Reshaping a minibinder against a carboxypeptidase regulatory-like domain

The surface this binder covers is a patch of short strands and the loops around them, on a carboxypeptidase regulatory-like domain-containing protein from Singulisphaera. The binder is a 75-residue miniprotein. Every structure and outcome here is computed, with each change judged from a modelled complex, and nothing is measured.

The target sequence: MRRYPAFAGALLLPLFTCSCGNGAPRDAAVYPVSGQVVVDGKPAQGVVVRFHLLNQYRDPDVPPPSARTDSSGRFQLKTEAGEPGAPAGQYVATFLWPAAVGGRDRLANAFAEPEESGFVALVEDKAVELPPFVLRMNRKR

The starting binder: MKYEMEKLRLRRGGDGKYTLEIYENVSEYFSDEEVEEAIEKYRERVEDAPPGQWLMLPVRKDEDIIDFVLIRKVQ

A model of the two together, with the target as the first chain:
Amino acid sequence: MRRYPAFAGALLLPLFTCSCGNGAPRDAAVYPVSGQVVVDGKPAQGVVVRFHLLNQYRDPDVPPPSARTDSSGRFQLKTEAGEPGAPAGQYVATFLWPAAVGGRDRLANAFAEPEESGFVALVEDKAVELPPFVLRMNRKR
Amino acid sequence: MKYEMEKLRLRRGGDGKYTLEIYENVSEYFSDEEVEEAIEKYRERVEDAPPGQWLMLPVRKDEDIIDFVLIRKVQ
Repeated sequence: MRRYPAFAGALLLPLFTCSCGNGAPRDAAVYPVSGQVVVDGKPAQGVVVRFHLLNQYRDPDVPPPSARTDSSGRFQLKTEAGEPGAPAGQYVATFLWPAAVGGRDRLANAFAEPEESGFVALVEDKAVELPPFVLRMNRKR
Repeated sequence: MKYEMEKLRLRRGGDGKYTLEIYENVSEYFSDEEVEEAIEKYRERVEDAPPGQWLMLPVRKDEDIIDFVLIRKVQ
């Protein structure tokens, strides 16, 4: 039987319990968000990154902040309106890596949907550089 | 390997929007077997994630509820 450490005191009280009661406010400030995408151990250029609010990712009126990774696999989010960053909140990150303009996803849609991606990021009321998102291309045994 | 874990529940309301619910005591809601199965199913992602990266692993899904384990490596 595994024993879990006392995780209530280490992380979730300050991060998840500090959210506003209603999700992002209408005039919410945005905070710079940067990170990196690594695929099969190498920085991946041209990955489309989208950050979907955990409690609103099926709401078409809440467009996700997004970015495209550069030659070093790094990205900086922008809102749909072009503001650099994202409002404070809890997000699921999704990833698409087109092979060419209009091409199919090199990741075989493994990280394309919020329900299946499984990567969560927290944006607080300050700039953040996230841990790298480490992905693997679709593999079968 | 040491993990920090939380239970996360997404509940779909009558308006189609999800409410986020967070629970501190994972063992009150999931058996050890359920957690171990979720980790094993997503083992490559868990092993590849750097310390500090939160992952959201589905454990149970009902009509209006999806239960996840949030997990990250400690060290």

At the outset, binder Trp54 and Met56 form backbone hydrogen bonds with target Val120 and Gly118, much as neighbouring strands of a sheet do. Binder Gln53 and Leu55 rest against target Phe119. To one side, binder Asp48 makes a salt bridge with target Arg136; to the other, binder Tyr18 lies along the target loop holding Tyr57 and Arg58.

All changes are in the binder. Each variant is built from and compared with the parent, the best design up to that point.

What is the binding outcome of Val35→Phe, in the helix? Prediction: impaired binding. The valine grazes target Tyr4, while the phenylalanine finds no lasting partner. Binder Lys17 newly meets target Asp59, so the contacts hardly explain the decline; perhaps the ring is too bulky here. Valine stays.

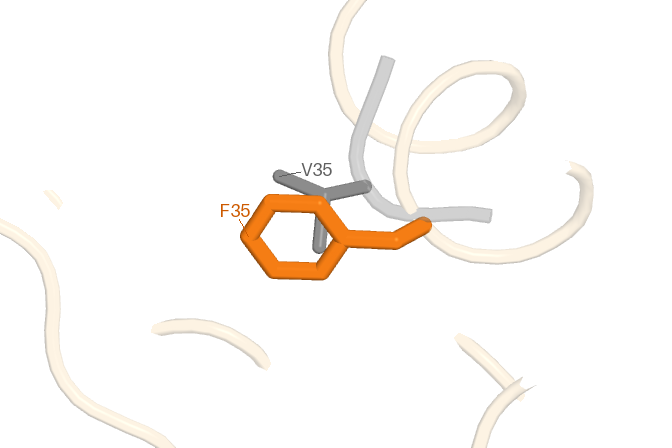
Val35→Phe, with no target residue in range; close-ups show the old side chain gray, the new one orange and any target residues blue. In every panel, a dashed line is a polar contact in that particular model; the text counts only contacts that most of the models share.

Which is expected to bind more tightly, the variant with Glu36→Leu and Leu55→Phe or the parent? Prediction: neither; they look equivalent. Helix position 36 stays clear of the target. At strand position 55, the ring keeps leucine's contact with target Phe119 and adds Gly118, but the binder moves and its Met56 loses side-on contact with that glycine. Gains and losses may cancel, and the parent stands.

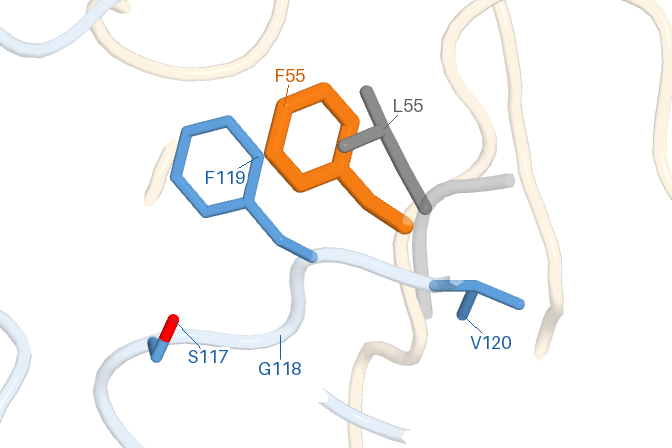
Leu55→Phe beside target Ser117, Gly118, Phe119 and Val120.

How does Leu20→Ala, in the second strand, alter binding? Prediction: it boosts binding. Leucine only brushes target Leu54, Asn55 and Gln90, whereas alanine sits firmly against Leu54. The binder resettles, and its Tyr18 gains a hydrogen bond to target Glu115. A smaller side chain probably lets the surfaces fit more closely. This variant becomes the parent.

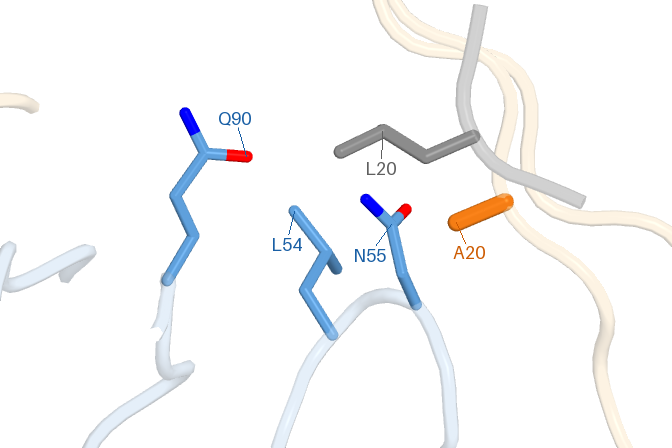
Leu20→Ala with target Leu54, Asn55 and Gln90.

What comes of Met5→Leu in the first strand together with Asp64→Asn in a loop? Prediction: improved binding. Neither position holds the target in this parent or the variant. Elsewhere, binder Arg45 lets go of target Ser117 and Phe119, and binder Met56 leaves target Glu115. These losses do not explain a gain, and neither change can be credited alone. Both are carried forward.

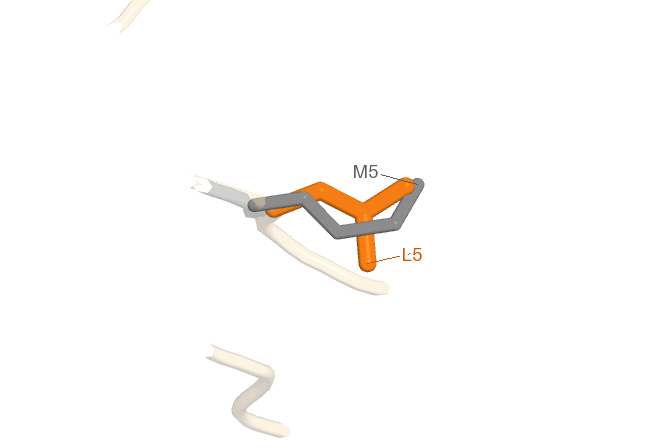
Met5→Leu, with no target residue near enough to draw.

Between the Val35→Ile variant and the parent, which should bind more tightly? Prediction: the parent. Neither side chain engages the target, yet the binder shifts. Its Arg45 leaves target Arg139 and hydrogen-bonds to the backbone of target Ser117. Separating like charges might seem helpful, but arginines can also stack their flat ends, and losing that contact may matter. The change is dropped.

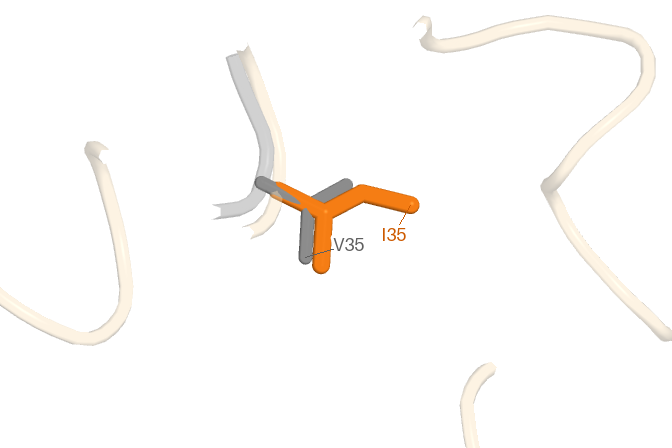
Val35→Ile, with no target residue close by.

What does Pro50→Ala, in the loop after the helix, do to binding? Prediction: it leaves binding about as it is. Proline lies against target Pro131 and Pro132, and alanine keeps only Pro132. As the binder adjusts, its Asp48 trades contact with target Val134 for Arg136. The proline ring appears dispensable, though replacing it offers nothing, so it remains.

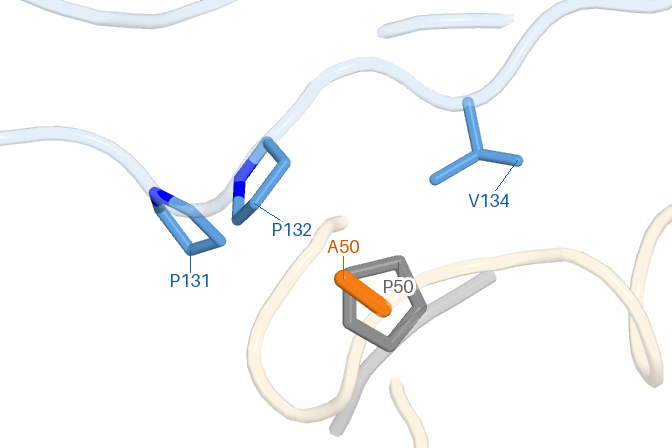
Pro50→Ala near target Pro131, Pro132 and Val134.

What is the outcome of pairing Lys17→Arg with Arg45→Leu? Prediction: severely impaired binding. In the second strand, Arg17 preserves lysine's salt bridge to target Asp59. In the helix, Leu45 gives up arginine's contact with target Arg139 and lies against target Gly118 and Phe119 as the binder moves. Losing the long, charged side chain is the likelier cause, although the pair cannot prove it. Neither change is kept.

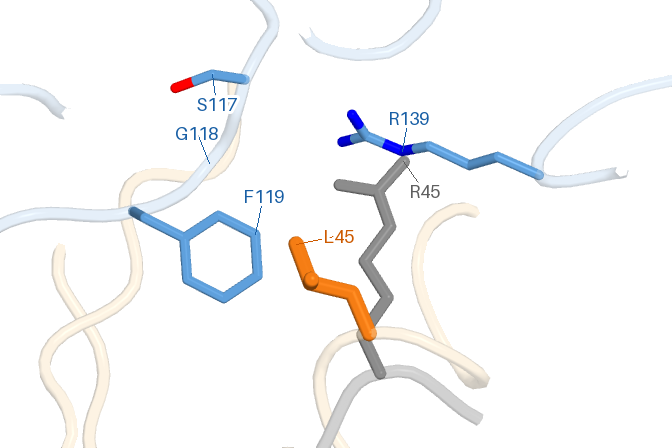
Arg45→Leu among target Ser117, Gly118, Phe119 and Arg139.

Does the model favor the Phe68→Leu variant or the parent? Prediction: the parent. This fourth-strand phenylalanine lightly touches target Glu115, and leucine falls short. The binder shifts, parting its Tyr18 from target Arg58, its Ala20 from target Leu54 and its Arg45 from target Arg139. The ring may help seat the whole interface, and it stays.

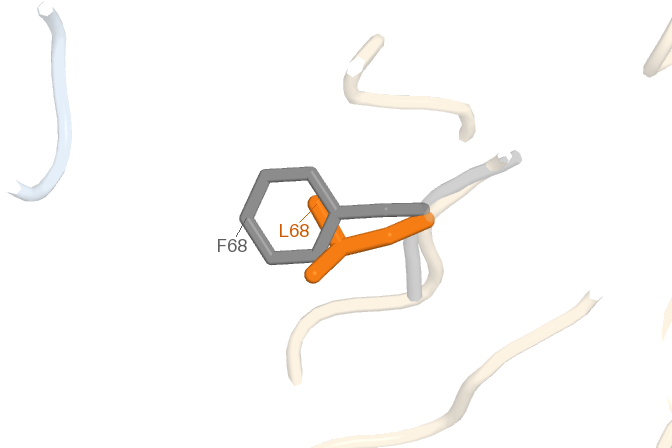
Phe68→Leu, with no target residue in range.

How does Gln53→Lys, in the loop before the third strand, affect binding? Prediction: it erodes binding drastically. Glutamine nestles among target Phe119, Pro131 and Phe133 and hydrogen-bonds to the backbone of target Val120. With lysine, the model finds no reliable placement for the binder, so new contacts cannot be read. Plausibly this largely nonpolar niche accepts a neutral amide but resists a charge. Glutamine is retained.

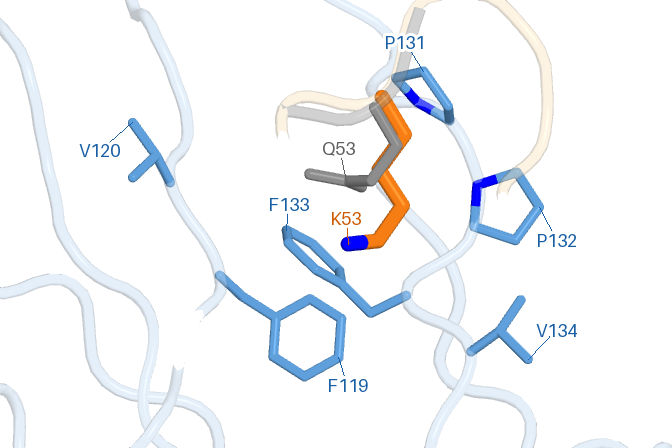
Gln53→Lys with target Phe119, Val120, Pro131 and Phe133.

What follows from Tyr18→Arg combined with Trp54→Phe? Prediction: impaired binding. Like the tyrosine, Arg18 lies against target Tyr57 and Arg58. It makes a salt bridge with target Glu115, but also brings positive charge close to Arg58. Phe54 keeps tryptophan's contact and backbone bond with target Val120. The binder moves, and its Arg45 again leaves target Arg139. Repulsion or the smaller ring could be responsible, and both changes are set aside.

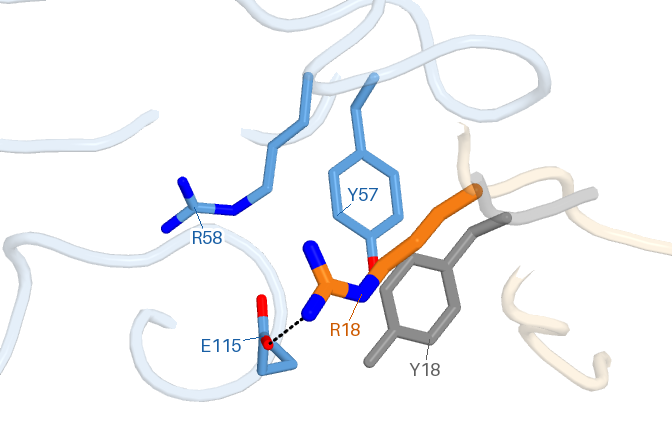
Tyr18→Arg beside target Tyr57, Arg58 and Glu115.

Which should bind more tightly, the variant with Val35→Ile and Pro51→Phe or the parent? Prediction: the variant. Position 35 remains away from the target, and loop position 51 only skims target Pro131 with either residue, so contacts offer no explanation. Since Val35→Ile alone fares worse on this same parent, the benefit seems to depend on Phe51, perhaps through the loop's shape. Both changes pass into the new parent.

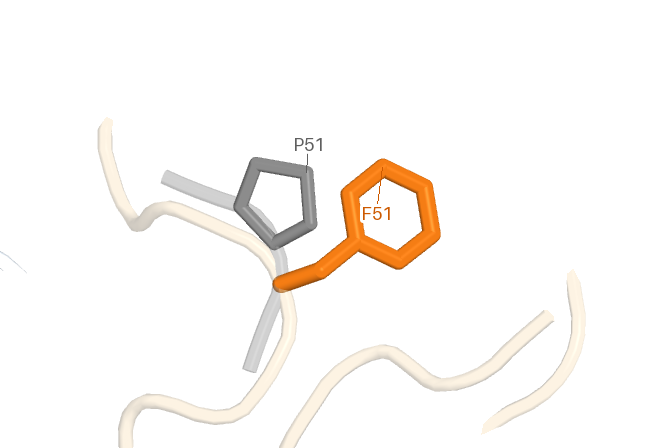
Pro51→Phe, with no target residue near enough to draw.

What do the loop changes Glu24→Gly and Ser31→Thr do to binding? Prediction: they erode it sharply. Neither site touches the target consistently, before or after. The binder shifts, its Leu5 meeting target Tyr4 and its Arg45 bonding to the backbone of target Ser117. That hardly accounts for so large a fall, though glycine's flexibility might loosen the binder's fold. The parent stands.

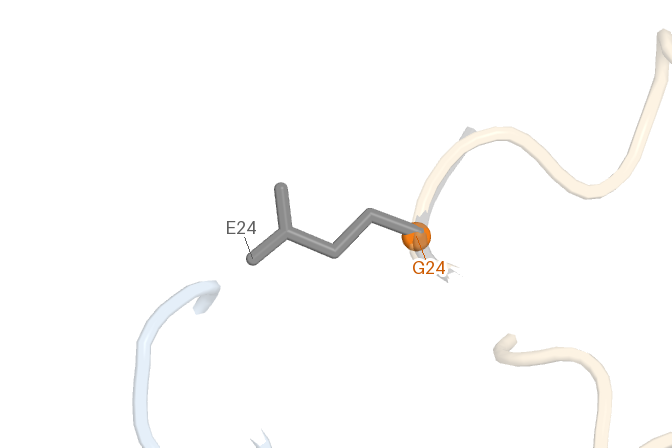
Glu24→Gly, with no target residue close by.

And what is the outcome when Glu24→Gly comes with Lys2→Arg, in the first strand? Prediction: impaired binding. Again neither site has a lasting target partner, but the binder moves, separating its Glu44 from target Arg136 and its Arg45 from target Arg139. Glycine at 24 is common to this variant and the previous one, which makes it a suspect. Neither change is kept.

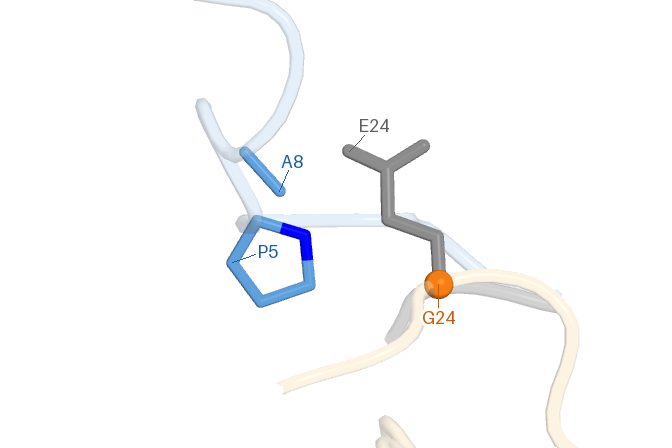
Glu24→Gly near target Pro5 and Ala8.

Is the variant with Lys7→Ala and Ile66→Leu, or the parent, expected to bind more tightly? Prediction: the parent. Position 7, in the first strand, stays off the target, and either residue at fourth-strand position 66 rests against target Glu115. Binder Ala20 gains target Asn55, but binder Gln53 loses target Pro131 and binder Arg45 loses target Arg139. Isoleucine generally suits strands better than leucine, which may contribute. Both changes are dropped.

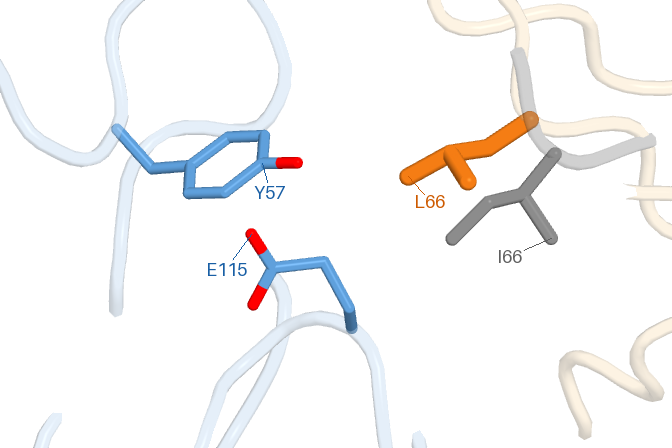
Ile66→Leu with target Tyr57 and Glu115.

How does Glu47→Asp, in the helix, alter binding? Prediction: it leaves binding essentially as it is. Neither acid engages the target, and although the binder moves, no contacts are clearly gained or lost. Shortening this side chain while keeping its charge seems to matter little. Glutamate remains.

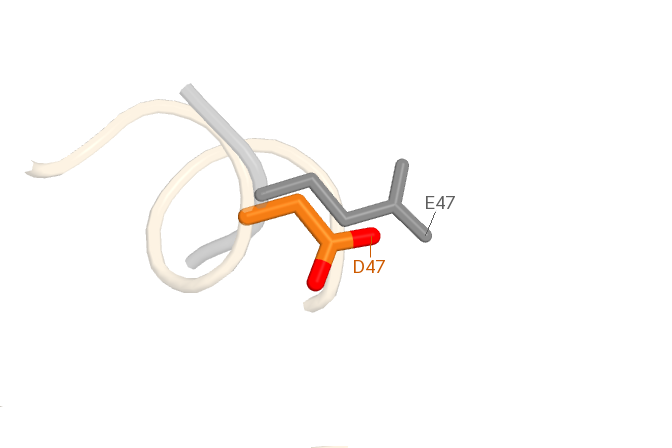
Glu47→Asp, with no target residue in range.

What comes of Lys2→Arg together with Glu63→Lys, in a loop? Prediction: unchanged binding, or nearly so. Both sites stay away from the target, presumably why even a charge reversal passes quietly. Arg2 being tolerated here adds to the suspicion that Gly24 caused the earlier decline. The parent is retained.

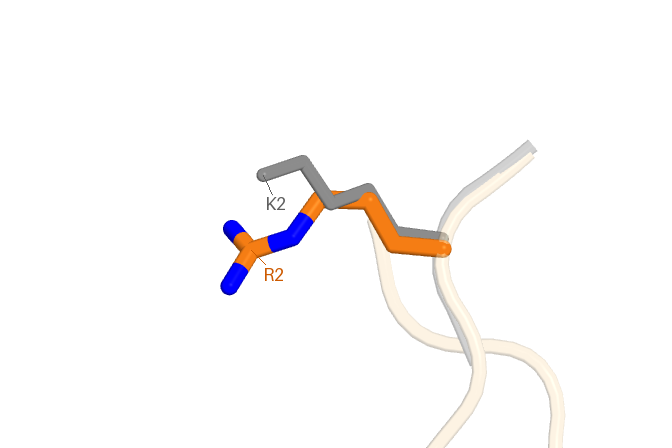
Lys2→Arg, with no target residue close by.

Which does the model favor, the variant with Phe51→Leu and Ile66→Leu or the parent? Prediction: the parent. Leu51 skims target Pro131 as phenylalanine does, and Leu66 still meets target Glu115. But the binder shifts, breaking the salt bridge from its Glu44 to target Arg136 and pulling its Arg45 off target Arg139. Leu66 also appears in an earlier losing variant, so position 51 cannot be singled out. Neither change is kept.

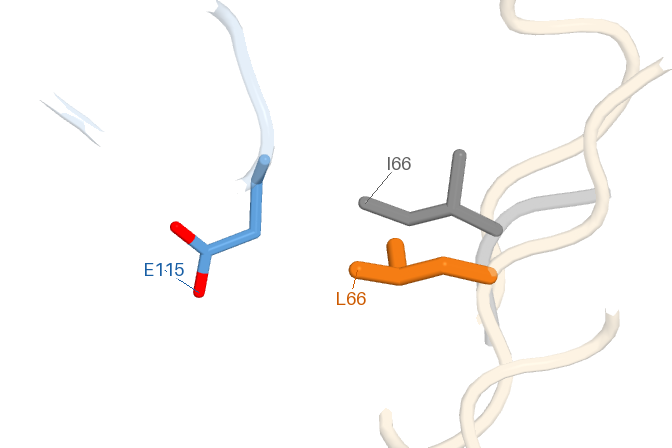
Ile66→Leu beside target Glu115.

What do Tyr23→Trp and Arg45→Gln do to binding? Prediction: they erode it severely. Strand position 23 has no regular target partner with either ring. Gln45 still touches target Arg139 and removes the close approach of like charges, but lacks arginine's hydrogen bond to the backbone of target Lys140. Both replacements of Arg45 accompany large losses, suggesting that its reach and hydrogen bonding outweigh any repulsion, though neither is tested alone. The parent stands.

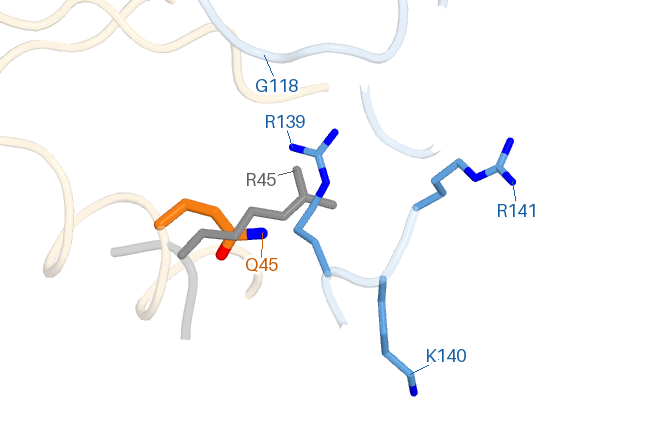
Arg45→Gln with target Gly118, Arg139, Lys140 and Arg141.

The best design overall is the variant that introduces Val35→Ile and Pro51→Phe, which also inherits Leu20→Ala, Met5→Leu and Asp64→Asn. It is predicted to bind far better than the starting design, and its interface is modelled with confidence.

Its sequence: MKYELEKLRLRRGGDGKYTAEIYENVSEYFSDEEIEEAIEKYRERVEDAPFGQWLMLPVRKDENIIDFVLIRKVQ

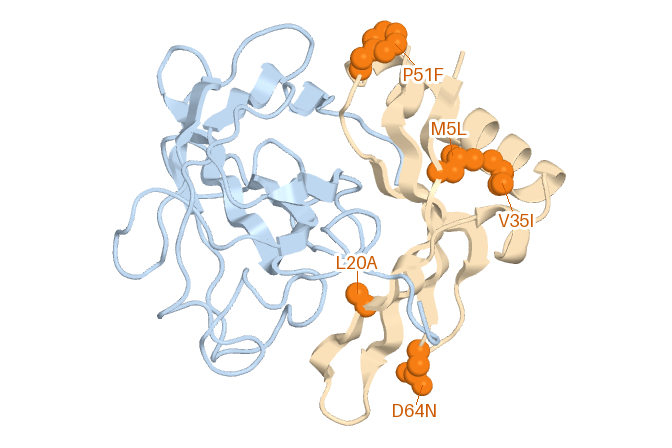
The final complex, with the target pale blue, the binder pale orange and side chains that differ from the start as orange spheres.

What, then, does this target want? The predictions favor a binder whose backbone at positions 54 and 56 pairs with target Val120 and Gly118, with hydrophobic side chains from 54 to 56 covering target Val120, Phe119 and Val92. Just ahead, they favor neutral, hydrogen-bonding glutamine at binder position 53, with lysine there to be avoided.

On one flank, the favored designs have small alanine at binder position 20 against target Leu54, tyrosine at 18 along target Tyr57 and Arg58, and a positive residue at 17 for target Asp59. Binder Ile66 and Phe68 lie against target Glu115, and variants with leucine at either fare worse. On the other flank, binder acids at 44 and 48 pair with target Arg136, while binder Arg45 reaches target Arg139 and Lys140. Many of the weaker modelled variants turn that arginine toward target Ser117 instead.

Away from the main contacts, the predictions favor phenylalanine at binder position 51, tolerate the changes tried at 47 and 63, and warn against glycine at 24 and against phenylalanine or an unaccompanied switch to isoleucine at 35.